# Designing an antibody Fv against a Rhizopus glutaredoxin domain-containing protein

Target, a glutaredoxin domain-containing protein from Rhizopus: MSQTQATVEEIIKNNKVVIFSQPDSPYCEKAKNLLAQLNVQFFDVELPPKDVQQYLQEKTGQHDFPNIFINEQHIGGYNDLENLSRTEELPKLLNKS

Starting heavy (HC) and light (LC) chains, each numbered sequentially: VH: QVQLVQSGAEVKKPGASVKVSCKGSGYTFTNFLIHWVRQAPGQRLEWIGEILSNQGRTKYNQKFKGRVTLTVDISASTAYMELSSLRSEDTAVYYCARYEYGLDGGEENMIWGQGTLVTVSS VL: DVVMTQSPLSLPVTPGEPASISCRSSQSLEYSDGKSFLNWYLQKPGQSPQLLIYGASNRASGVPDRFSGSGSGTDFTLKISRVEAEDVGVYYCMQSFQYPYTFGQGTKVEIK

All structures and binding changes here are computed predictions, not laboratory measurements.

## Candidate 1

Problem: What do HC Y101→L and LC D33→V together do to predicted affinity?

Solution: They lower it. CDR-H3 loses an aromatic ring and CDR-L1 a negative charge, but neither substitution can be blamed alone. Neither this candidate nor the starting design, which remains the running best, is placed reliably on the target.

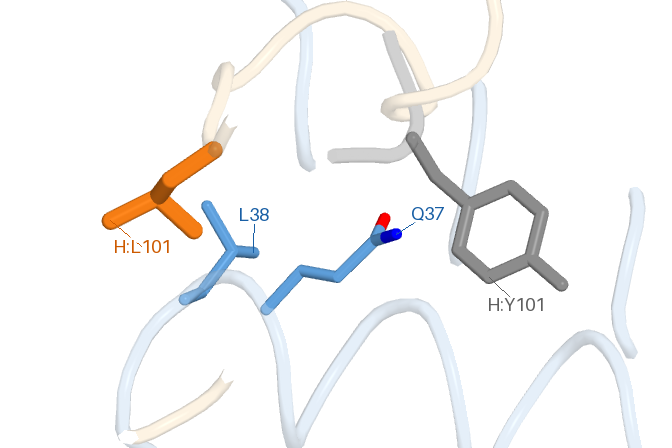
HC Y101→L near target Q37 and L38, with the old binder overlaid on the new pose (old side chain gray, new orange, target blue). Each close-up shows one of several predicted models, with close polar atoms joined by dashes; the text counts only contacts that most of the models share.

## Candidate 2

Problem: Is the antibody predicted to bind better with LC Y99→A?

Solution: No, worse. Alanine removes a CDR-L3 ring that may supply packing surface, though both poses are too uncertain to confirm this.

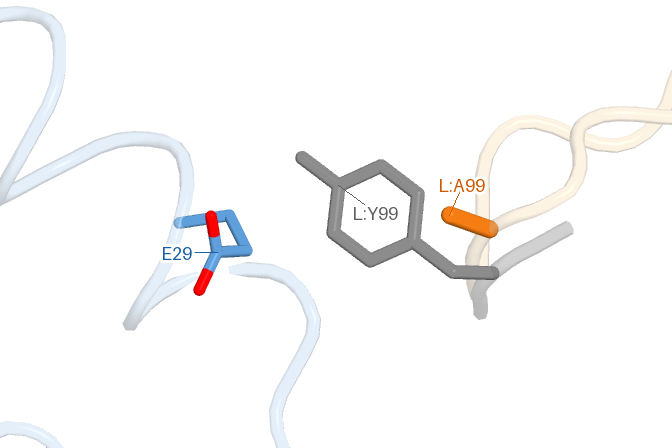
LC Y99→A near target E29.

## Candidate 3

Problem: Is LC Y31→D likely to hurt the modelled interaction?

Solution: Yes, it likely hurts it. A small acidic side chain replaces a large aromatic one in CDR-L1, with no dependable contacts to explain the loss.

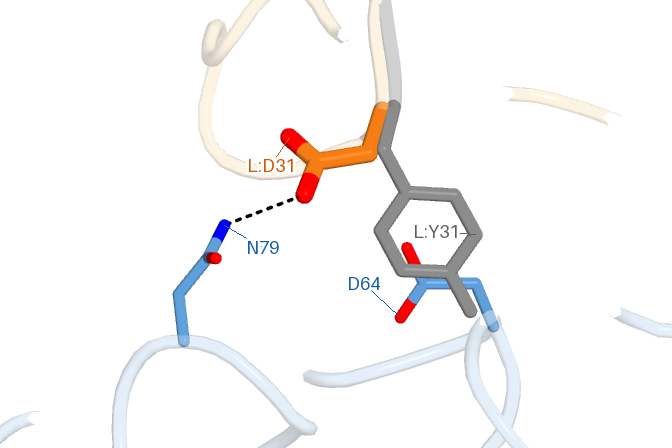
LC Y31→D near target D64 and N79, with the old binder overlaid on the new pose.

## Candidate 4

Problem: Does the HC Q55→F candidate retain less predicted affinity than the running best?

Solution: Yes, it retains less. CDR-H2 trades a polar amide for a bulky ring, but the uncertain poses leave the cause open.

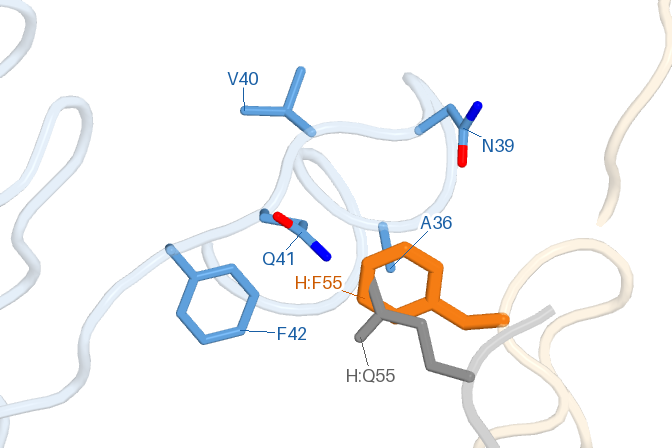
HC Q55→F near target A36, N39 and F42.

## Candidate 5

Problem: Is the LC Y101→K candidate predicted to be the better binder?

Solution: No, it is predicted to be comparable. A positive charge at this CDR-L3 position leaves the pose unresolved, and the starting design stays.

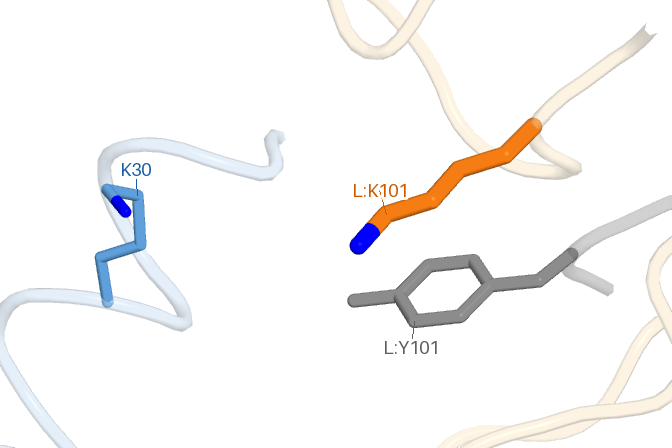
LC Y101→K near target K30.

## Candidate 6

Problem: What does HC Y101→R do to computed affinity?

Solution: It lowers it. A flexible, charged side chain may suit this CDR-H3 position less than a ring does, although neither pose is trustworthy.

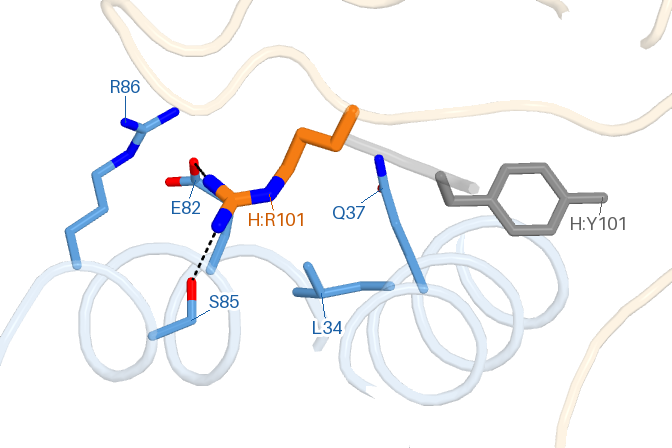
HC Y101→R near target L34, Q37 and E82, with the old binder overlaid on the new pose.

## Candidate 7

Problem: Is binding expected to be better with LC D33→Y?

Solution: No, worse. CDR-L1 gains bulk and loses a charge. Without a settled pose, it is unclear which matters.

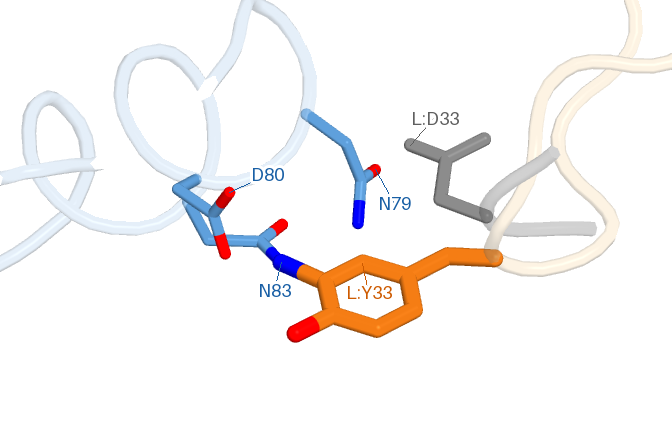
LC D33→Y near target N79, D80 and N83, with the old binder overlaid on the new pose.

## Candidate 8

Problem: Is LC Q98→K likely to hurt the predicted interaction?

Solution: No, it should help greatly, and this candidate becomes the running best. The antibody now takes a well-defined pose, yet the CDR-L3 lysine makes no consistent contact with the target. Longer-range attraction to acidic residues such as target D24 is possible, but direct contacts do not explain the gain.

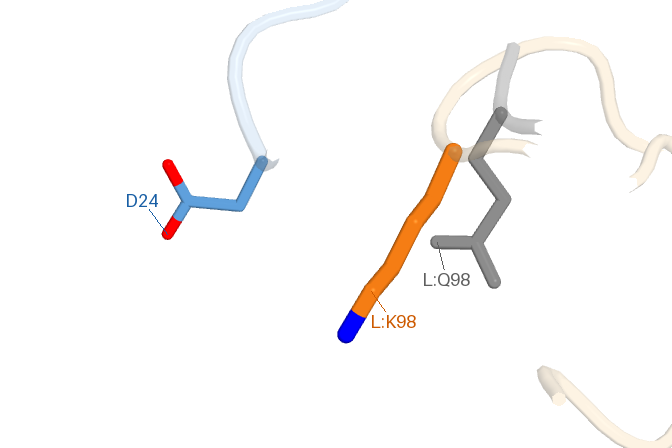
LC Q98→K near target D24.

## Candidate 9

Problem: Does the HC R57→H candidate retain less predicted affinity than the running best?

Solution: Yes, far less. This CDR-H2 arginine lies against a target helix, forming a salt bridge with E29, hydrogen bonding to N33 and touching K32 and A36. With histidine, the pose becomes uncertain. Shorter and mostly uncharged, histidine probably cannot replace arginine's reach and charge.

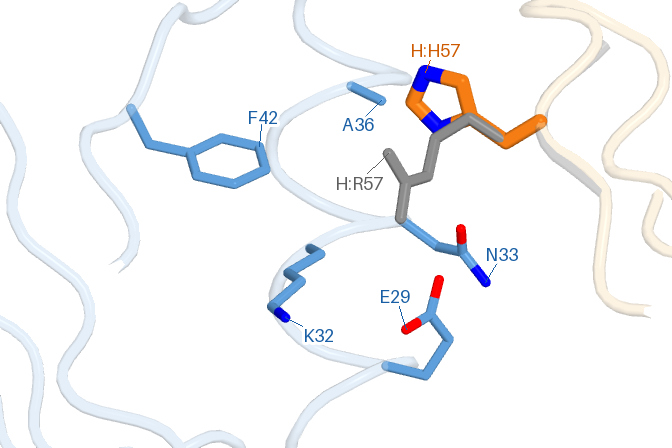
HC R57→H near target E29, K32, N33 and A36, with the candidate overlaid on the earlier pose.

## Candidate 10

Problem: With LC K98 in place, is the HC Q55→F candidate predicted to be the better binder?

Solution: No, it is predicted to be worse. Glutamine hydrogen bonds to target N39 and the backbone of target A36, while also resting against A36. Phenylalanine keeps only the packing, and a new contact between HC L103 and target R86 does not compensate. A bulky nonpolar ring may fit poorly beside these polar groups.

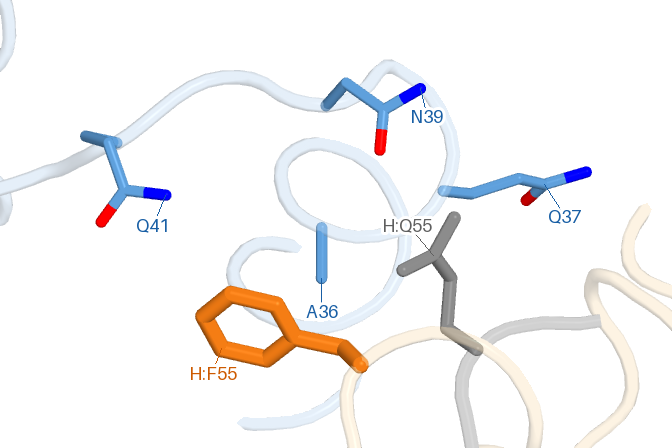
HC Q55→F near target A36, Q37 and N39.

## Candidate 11

Problem: What does LC Y99→N do to predicted affinity?

Solution: It lowers it sharply. Tyrosine lies against target E29, whereas the asparagine candidate has no reliable placement. Since alanine also fares worse, this position probably needs the ring's broad surface.

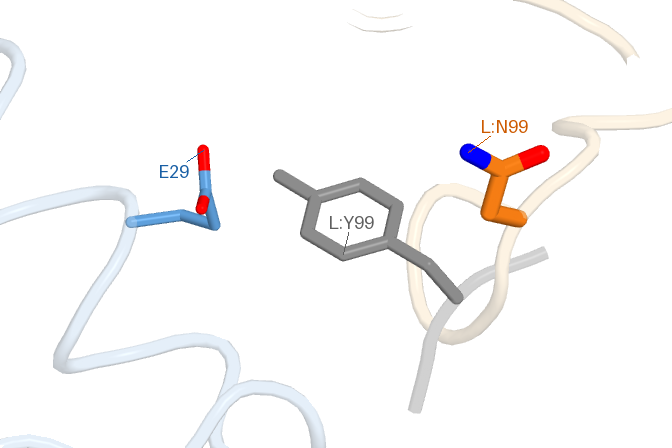
LC Y99→N near target E29.

## Candidate 12

Problem: Is the antibody predicted to bind better with HC Y101→F?

Solution: Yes, better, and the substitution joins the running best. The ring still meets target N33 and Q37 and now also reaches L34. Elsewhere, HC D104 gains hydrogen bonds to target N79, while LC D33 loses one to target Y27. Given the earlier loss with arginine, and with leucine as part of a pair, a nonpolar aromatic ring seems to suit this spot.

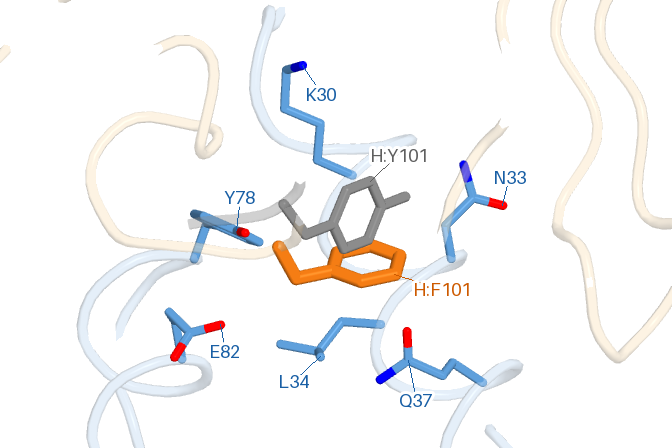
HC Y101→F near target N33, L34 and Q37.

## Candidate 13

Problem: Is LC Y31→N likely to hurt the modelled interaction?

Solution: Yes, it likely hurts it badly. Tyrosine nestles against target loop residues P26, Y27 and D64 and hydrogen bonds to the backbone of F65. Asparagine only grazes target Y27. Contacts also shift elsewhere: some form, but HC N54, Q55 and G102 lose hydrogen bonds. As aspartate also does worse, short polar side chains seem unable to span these target loops.

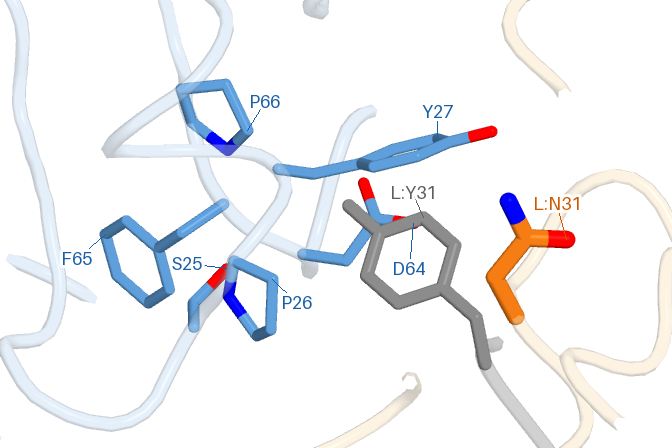
LC Y31→N near target P26, Y27, D64 and F65.

## Candidate 14

Problem: Does the candidate with HC Q55→G and HC D104→Y retain less predicted affinity than the running best?

Solution: No, it holds more, and both substitutions are carried forward. Glycine gives up the contacts with target A36 and N39, while HC N54 moves its hydrogen bond from the backbone of target Q37 to that of A36. In CDR-H3, tyrosine trades aspartate's side-chain hydrogen bonds to target Y27 and N79 for packing against N79, keeping its own backbone bond to that residue. LC D33 regains its bond to target Y27, and HC R57 adds packing against target N33.

Neither substitution can be credited alone. The glutamine's bonds appear dispensable here, so phenylalanine's drawback at HC 55 may be its bulk.

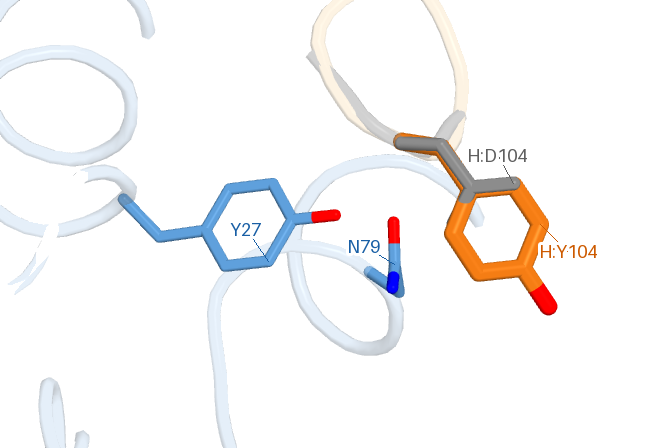
HC D104→Y near target Y27 and N79.

## Candidate 15

Problem: Is the candidate with HC L52→F and HC F101→Y predicted to be the better binder?

Solution: No, it is predicted to be far worse. In CDR-H2, phenylalanine touches target N33, A36 and Q37, as leucine does. HC Y101 leaves target L34 and Q37 for K30, packing against it and bonding to its backbone. Despite new contacts elsewhere, HC R57 loses packing against target N33 and A36, and HC Y99 loses its bond to target K30. Crowding along the helix is plausible. Reversing candidate 12 probably contributes, but the effect of HC L52→F is not isolated.

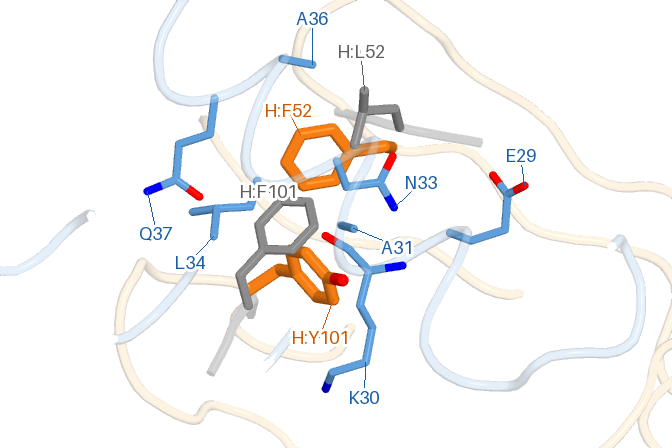
HC L52→F and HC F101→Y near target K30, N33, L34 and Q37, with the old binder overlaid on the new pose.

## What the predictions favor

The best design is candidate 14, predicted to bind far better than the start, with a confidently modelled interface. It carries HC Q55→G, HC Y101→F, HC D104→Y and LC Q98→K.

Final sequences: VH: QVQLVQSGAEVKKPGASVKVSCKGSGYTFTNFLIHWVRQAPGQRLEWIGEILSNGGRTKYNQKFKGRVTLTVDISASTAYMELSSLRSEDTAVYYCARYEFGLYGGEENMIWGQGTLVTVSS VL: DVVMTQSPLSLPVTPGEPASISCRSSQSLEYSDGKSFLNWYLQKPGQSPQLLIYGASNRASGVPDRFSGSGSGTDFTLKISRVEAEDVGVYYCMQSFKYPYTFGQGTKVEIK

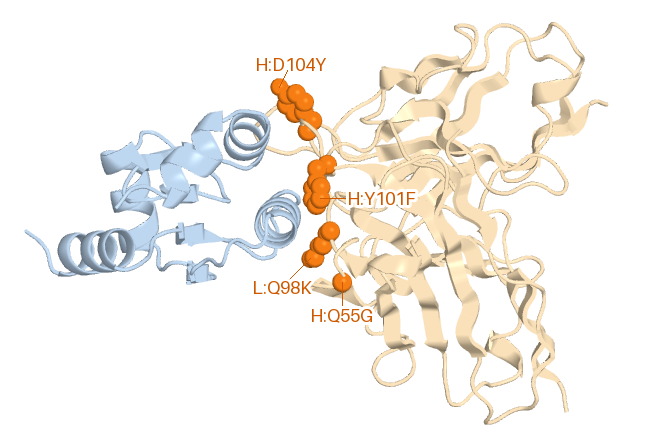
The final complex, with the target pale blue, the antibody pale orange and side chains that differ from the start as orange spheres.

Along the target helix spanning E29 to Q37, the predictions favor a long, positive arginine at HC 57, a nonpolar ring at HC 101 and tyrosine at LC 99. HC L52 adds packing, while HC E50, S53 and Y99, none of them varied, supply hydrogen bonds.

At the target loops around P26 and D64, they favor tyrosine at LC 31, which both packs and hydrogen bonds. LC D33 bonds to target Y27 and N79, and the CDR-H3 backbone to target Y78 and N79. Lysine at LC 98 is strongly favored despite lacking a steady contact, while HC G55 and Y104 are supported only as a pair.

The predictions argue against shrinking LC Y31 or LC Y99, replacing HC R57 with histidine, placing bulky rings at HC 55 or LC 33, putting arginine at HC 101, and combining HC F52 with HC Y101.